The target is bL17, a protein of the large ribosomal subunit from Blochmanniella floridana. The site is a mostly helical surface where hydrophobic side chains lie among charged and polar ones, and the binder is a nanobody.

Target sequence: MKHQKRVLKFNRSGSHRDAMVKNMMIALILNHIIKTTLSKAKILRQFIEPVITRAKINTIANRRLIFAKIRNTDSVIKLFTQIGPHFYDRPGGYTRILKCGFRKGDNAPMAYIELVDRSKLVIKS

Starting nanobody: QLQLVESGGGLVQAGGSMRLSCAASRNITDYLMGWHRQAPGKQRELVAKIYGEYAGYADSVKGRFTISRDNTKNTVYLQMNSLKVEDTAVYYCAAERIFEPGEYWGQGTQVTVSS

This is the structural model for those sequences.
Amino acid sequence: MKHQKRVLKFNRSGSHRDAMVKNMMIALILNHIIKTTLSKAKILRQFIEPVITRAKINTIANRRLIFAKIRNTDSVIKLFTQIGPHFYDRPGGYTRILKCGFRKGDNAPMAYIELVDRSKLVIKS
Amino acid sequence: QLQLVESGGGLVQAGGSMRLSCAASRNITDYLMGWHRQAPGKQRELVAKIYGEYAGYADSVKGRFTISRDNTKNTVYLQMNSLKVEDTAVYYCAAERIFEPGEYWGQGTQVTVSS
């Protein structure tokens, strides 16, 4: 249990948790903000922040390393072309968690997790 | 070998517009394509990169330059608007593989912006 997050209540196997975190990383990278449970947002923050730190250095080795983690080409490209450069001068703290009430039904605490200064991130067409 | 040939450079007045083209010798869908420039006495710098629908720009050109690509023509474009004298440089097209070794450069095209 050492180094495990306090949110071990997903009732899922390690491979299902890894897939869920990967999918949330993809969604955050592509959309800059997502809504999820507070517990999932905290888990996501711990996984995404080292990824963004690596993305500041755009090398083939780093692109391969990140691809091994998220297995999504569009996310890797957006990380290295937009998100990494956006945070280049920031030593950490690339995400913000904003509590936003409780989910109907199970009363789970909900939150937004967003990339800091996301208004400066523009998807061009 | 991927070969890149730039065109469209020349002389333009400040405030004007110019479009550069980069023709590739084969399909560029799986390449991270970009434009770099080198002004006299300065190091070469990234101007813009594109892969799929995702583009990134140097701060000095944001809002003025637009990179685009046409994969059916194996061509990348740089539309340069509101040109300034400090945009004067040799502009290079570059391609790199995303997950494999390989970096390819064109020979460059001169852009000169006069006041």

Every structure here is a computer model, and every effect on binding is predicted from such models rather than measured. Residues are numbered sequentially along each chain, without an antibody numbering scheme.

Two binder loops make the starting interface. In CDR2, Tyr51 and Tyr54 cover the target around Ile77, and Ala55 forms a backbone hydrogen bond with target Gln82. In CDR3, residues Glu96 to Phe99 gather around target Arg63, with Phe99 also reaching the target's Arg64, Phe67 and Val76. This design is the current lead as we begin, and all mutations are in the binder.

Q: What happens with glutamate in place of Tyr54 in CDR2 and tryptophan in place of Glu100 in CDR3?

A: The candidate scores far below the starting design. Tyr54 lies against target Asp74, Ile77 and Lys78, while Glu100 only grazes target Ile60 and Arg64. No reliable bound arrangement emerges for the candidate. Trading a ring for a negative charge near Asp74 may be costly, though the bulky tryptophan could contribute.

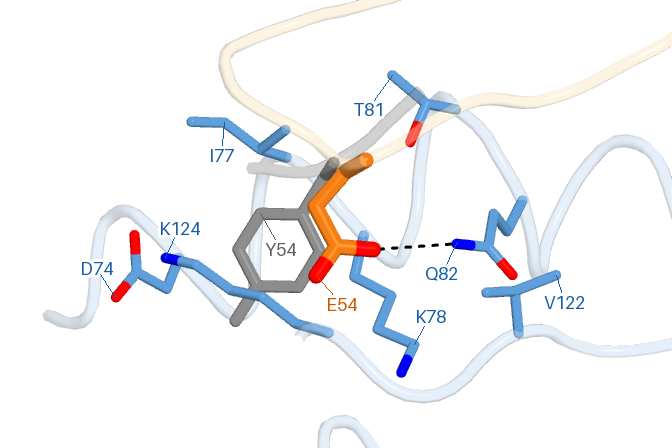
Glutamate (orange) in place of Tyr54 (gray), with target residues including Asp74, Ile77 and Lys78 in blue. Dashes in these pictures mark polar contacts in a single prediction; the text counts only contacts that most of the models share.

Q: How about histidine in place of Lys49 and phenylalanine in place of Tyr51, both in CDR2?

A: This pair is predicted to be helpful, and the candidate becomes the current lead. Lys49 hardly reaches target Asn58, whereas histidine rests on target Thr81 and hydrogen-bonds to its backbone. Phe51 keeps the tyrosine's contact with target Ile77 but gives up Thr73. The new hydrogen bond is a plausible benefit, although neither mutation is tested alone.

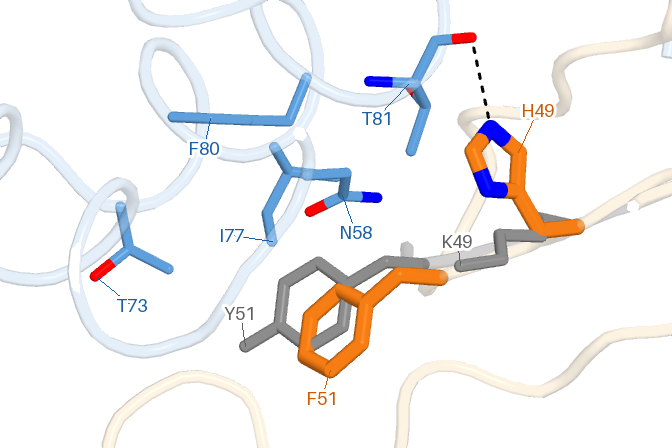
Histidine in place of Lys49 and phenylalanine in place of Tyr51, with target Asn58, Thr73, Ile77 and Thr81.

Q: What follows from phenylalanine in place of Leu32 in CDR1 and aspartate in place of Tyr54?

A: The result scores far below the current lead and cannot be placed on the target with confidence. Leu32 only brushes target Asn58, Arg63 and Thr81. Aspartate probably cannot replace the packing of Tyr54 and may repel target Asp74, but the larger residue at 32 could also interfere.

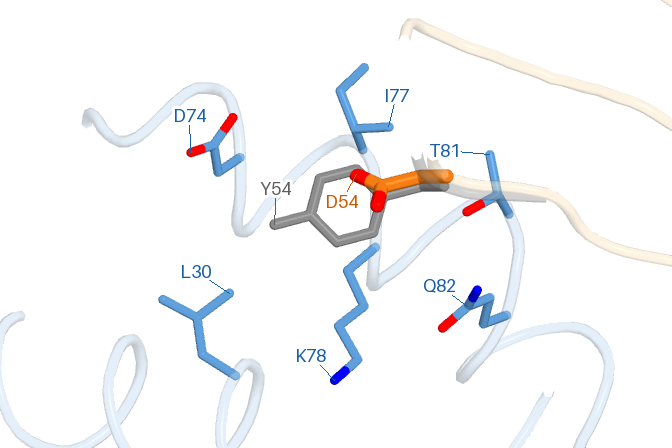
Aspartate in place of Tyr54, overlaid on the earlier design's pose beside target Asp74, Ile77 and Lys78.

Q: How does the binder fare with isoleucine in place of Tyr57 in CDR2 and glutamate in place of Ile98 in CDR3?

A: These mutations are predicted to be very harmful. Tyr57 has no lasting target contact, but Ile98 touches target Ile77 and makes a backbone hydrogen bond with Arg63. A charge may suit that hydrophobic neighbourhood poorly, though the candidate's own contacts are too uncertain to read.

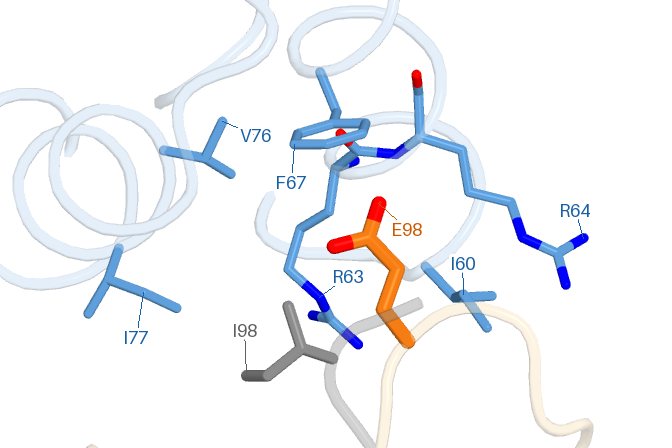
Glutamate in place of Ile98, overlaid on the earlier design's pose near target Arg63, Val76 and Ile77.

Q: What does threonine in place of Ala55 do?

A: It scores far below the current lead. Ala55 makes the backbone hydrogen bond with target Gln82, and with threonine the model finds no dependable complex. A branched side chain may be awkward for CDR2 as it sits in this particular design.

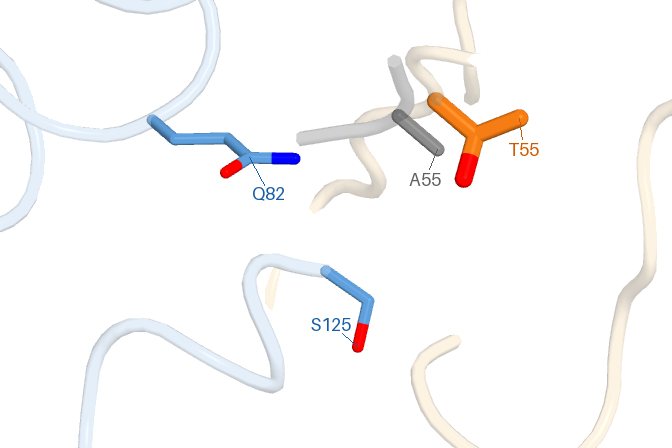
Threonine in place of Ala55, with target Gln82 and Ser125.

Q: And isoleucine in place of Phe51, together with aspartate in place of Glu96?

A: The combination is predicted to be very harmful. In the lead, Phe51 leans on target Ile77 and Glu96 forms a salt bridge with target Arg63; the candidate's placement is unresolved. Aspartate keeps the charge but is one carbon shorter, so it may reach poorly. The change at 51 could matter too.

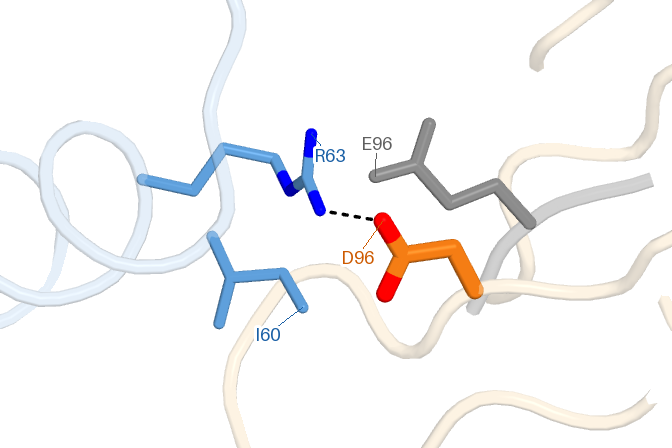
Aspartate in place of Glu96, with target Ile60 and Arg63.

Q: What comes of asparagine in place of Asp30 in CDR1 and lysine in place of His49?

A: This candidate scores far below the current lead, with no trustworthy fit to the target. Asp30 has no consistent partner there, so suspicion falls on losing the histidine's packing and hydrogen bond at target Thr81. That is only a partial explanation, since the starting design does settle on the target with lysine.

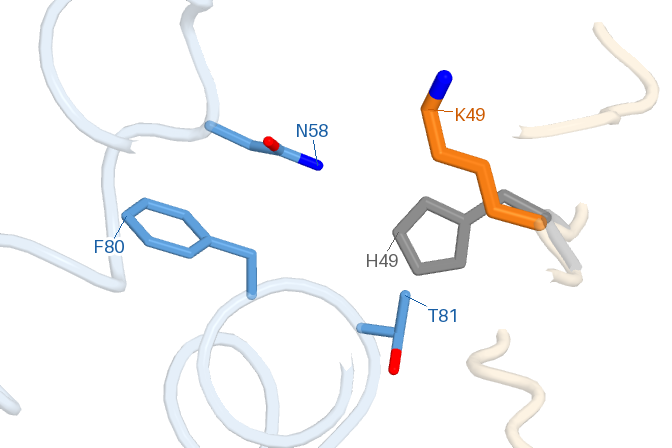
Lysine in place of His49, with target Asn58, Phe80 and Thr81.

Q: What if CDR2 has glutamine in place of Glu53 and glutamate in place of Tyr54?

A: The pair is predicted to be very harmful, and its binding position is uncertain. In the lead, Glu53 has a backbone hydrogen bond with target Ser125, which glutamine could in principle keep. Replacing the ring that covers target Asp74, Ile77 and Lys78 with an acid seems the likelier problem.

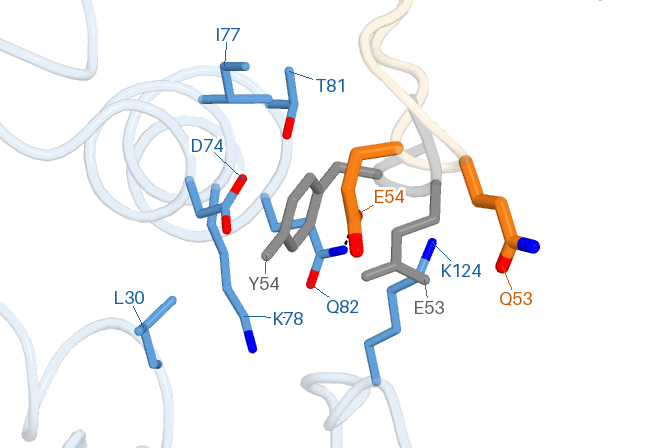
Glutamine in place of Glu53 and glutamate in place of Tyr54, with target Asp74, Ile77, Lys78 and Lys124.

Q: What is the effect of alanine in place of Gly56 in CDR2?

A: The candidate scores far below the current lead and yields no convincing complex. Gly56 only skims target Thr81, so the contacts do not explain the drop. The loop may need a backbone shape that glycine adopts easily, or may lack room for a methyl group.

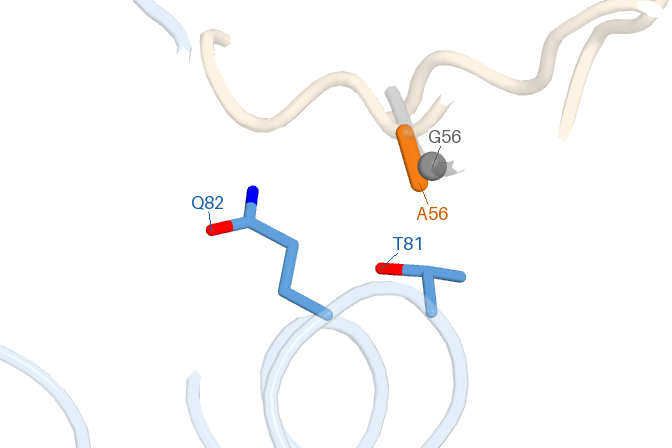
Alanine in place of Gly56, with target Thr81 and Gln82.

Q: How does alanine in place of Phe51 fare?

A: It scores above the current lead and is carried forward. Alanine still touches target Ile77, so that contact needs no ring. Elsewhere, binder Tyr54 gains packing against target Gln82, while binder Phe99 loses its packing against target Arg64. The smaller side chain may let CDR2 settle more comfortably.

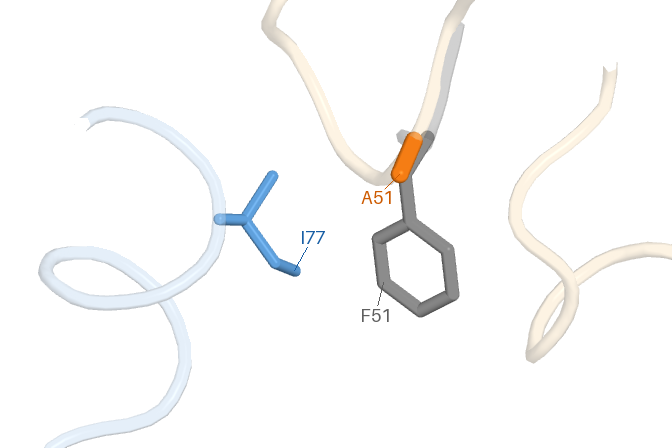
Alanine in place of Phe51, beside target Ile77.

Q: What about phenylalanine in place of Tyr54 and aspartate in place of Gly56?

A: Together they are predicted to be very harmful, leaving no well-defined interface. In the lead, Tyr54 now spans target Asp74, Ile77, Lys78, Gln82 and Lys124. Phenylalanine removes only its hydroxyl, and the earlier alanine result suggests that replacing the glycine near target Thr81 could be damaging enough.

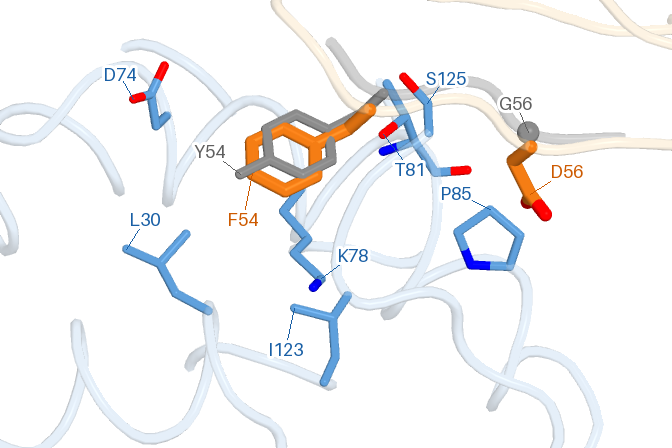
Phenylalanine in place of Tyr54 and aspartate in place of Gly56, with target Asp74, Lys78 and Thr81.

Q: Suppose phenylalanine in place of Tyr54 comes with lysine in place of His49?

A: This also scores far below the current lead, and the new contacts cannot be assigned. The candidate removes both the tyrosine hydroxyl and the histidine that bonds to target Thr81. Each mutation has appeared in another poor pair, so their shares remain unknown.

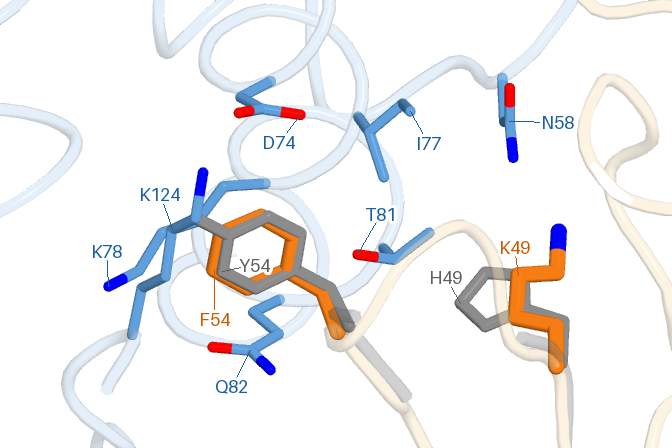
Phenylalanine in place of Tyr54 and lysine in place of His49, with target Asn58, Asp74, Ile77 and Thr81.

Q: What does aspartate in place of Glu96 do by itself?

A: It is predicted to be very harmful, and the nanobody no longer has a clear position on the target. Because this mutation stands alone, negative charge is evidently insufficient here. The salt bridge to target Arg63 probably depends on glutamate's extra length.

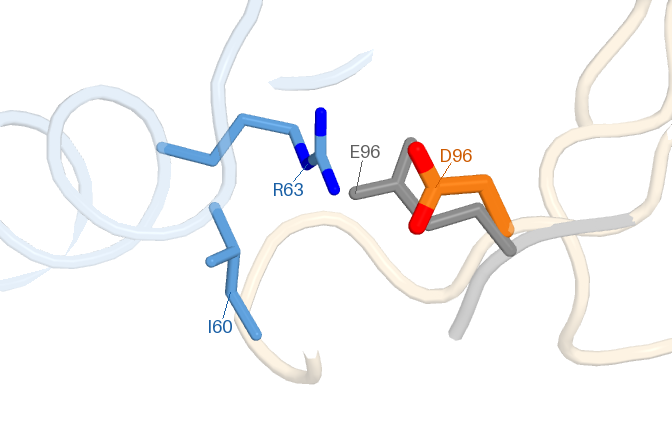
Aspartate in place of Glu96, overlaid on the earlier design's pose near target Ile60 and Arg63.

Q: What happens with threonine in place of Ala55 and phenylalanine in place of Ile98?

A: The candidate scores above the current lead and replaces it, carrying both mutations forward. Phe98 keeps the backbone hydrogen bond with target Arg63 and extends its packing from Ile77 to Arg63 and Val76. Thr55 loses the bond with target Gln82 and only grazes that residue and Thr81. Meanwhile, binder Tyr54 gains a hydrogen bond to target Asp74 and packing against Thr81.

The broader ring at 98 plausibly fills this patch better. Threonine alone scores poorly in the earlier lead, so its effect seems to depend on context, perhaps on Phe98, Ala51 or both.

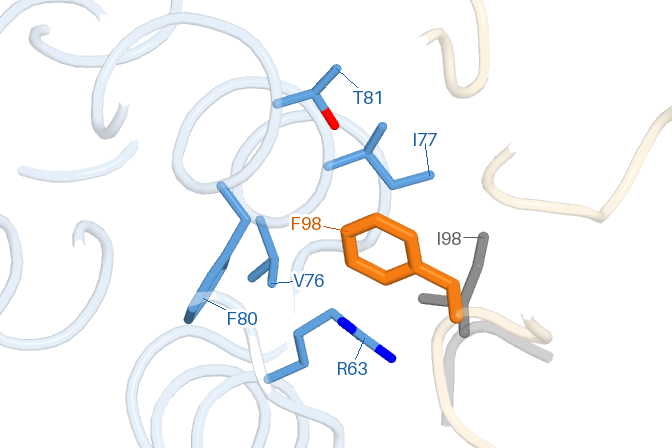
Phenylalanine in place of Ile98, with target Arg63, Val76 and Ile77.

Q: How about tyrosine in place of His49 and arginine in place of Tyr54?

A: These are predicted to be very harmful, and no credible bound structure results. Both original residues combine packing with a hydrogen bond, His49 to target Thr81 and Tyr54 to target Asp74. Arginine might pair with Asp74 but would also approach the target's positive Lys78, and tyrosine may be too large at 49.

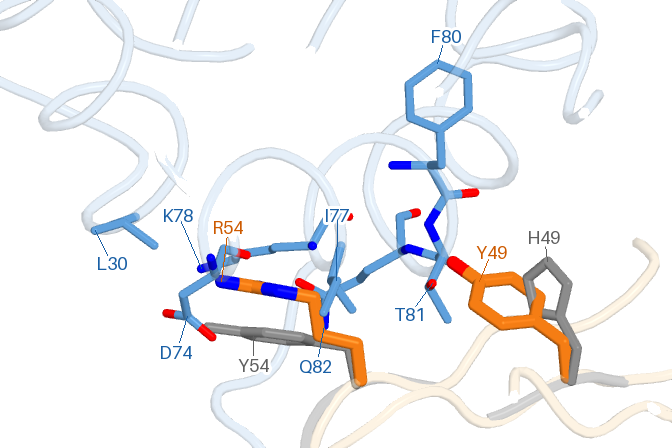
Tyrosine in place of His49 and arginine in place of Tyr54, overlaid on the earlier design's pose near target Asp74, Lys78 and Thr81.

Q: What follows from isoleucine in place of Phe98 and serine in place of Glu100?

A: The result scores far below the current lead. Isoleucine retains the backbone hydrogen bond with target Arg63 but loses the packing against Arg63, Val76 and Ile77. Serine, like glutamate, scarcely meets target Ile60 and Arg64. The lost packing is the likelier cause, although removing a charge may contribute.

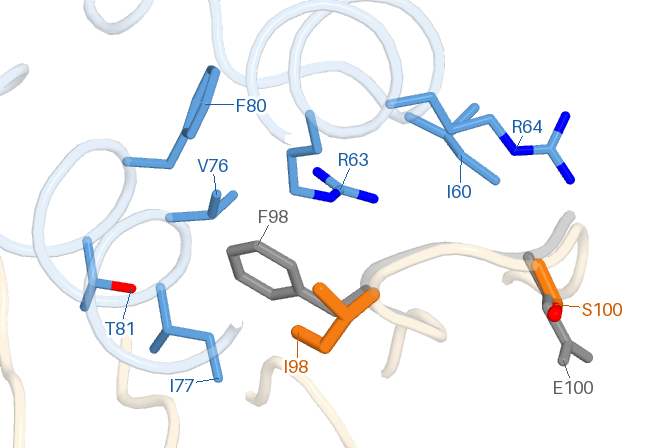
Isoleucine in place of Phe98 and serine in place of Glu100, with target Ile60, Arg63, Arg64, Val76 and Ile77.

Q: What is the effect of lysine in place of Glu53?

A: It is predicted to be harmless, scoring about level with the current lead, which stays. Glu53 now sits near the like charge of target Asp74. Lysine removes that pairing but makes only faint contact, suggesting that charge matters little at this position.

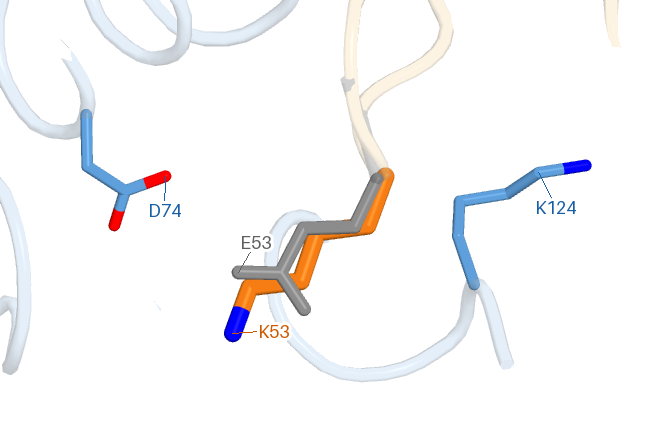
Lysine in place of Glu53, with target Asp74 and Lys124.

The best design overall has histidine in place of Lys49, alanine in place of Tyr51, threonine in place of Ala55 and phenylalanine in place of Ile98. It scores far above the start, and its interface is modelled with confidence.

Final nanobody: QLQLVESGGGLVQAGGSMRLSCAASRNITDYLMGWHRQAPGKQRELVAHIAGEYTGYADSVKGRFTISRDNTKNTVYLQMNSLKVEDTAVYYCAAERFFEPGEYWGQGTQVTVSS

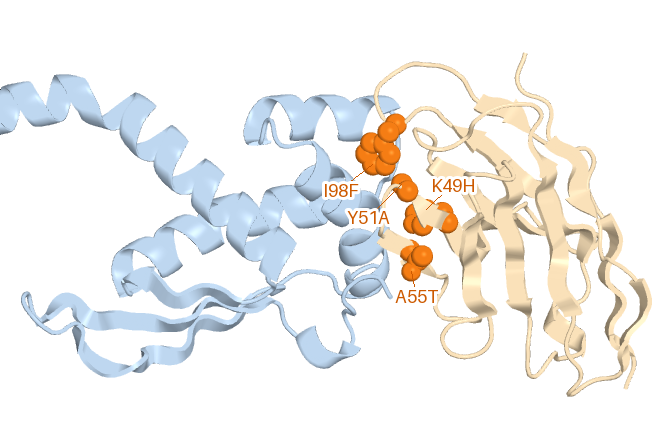
The final complex, with the target pale blue, the binder pale orange and the side chains that differ from the start as orange spheres.

The predictions favor a binder that holds this helical surface with both CDR2 and CDR3. In CDR3, they favor glutamate at 96 to reach target Arg63, backbone hydrogen bonds from positions 97 to 99 with target Arg63 and Arg64, and aromatic rings at 98 and 99 over target Arg63, Phe67, Val76 and Ile77. In CDR2, they favor histidine at 49 against target Thr81 and tyrosine at 54 across target Asp74, Ile77, Lys78 and Thr81, though the evidence for both comes from paired mutations. Small residues suit 51 and 56: alanine at 51, which ends up against target Thr81, and glycine at 56.

Binder position 53 accepts either charge, while threonine at 55 is tolerated only in some settings. The predictions argue against shortening the binder's Glu96, adding a side chain at Gly56, or putting charged residues at 54 and 98, where rings supply the packing.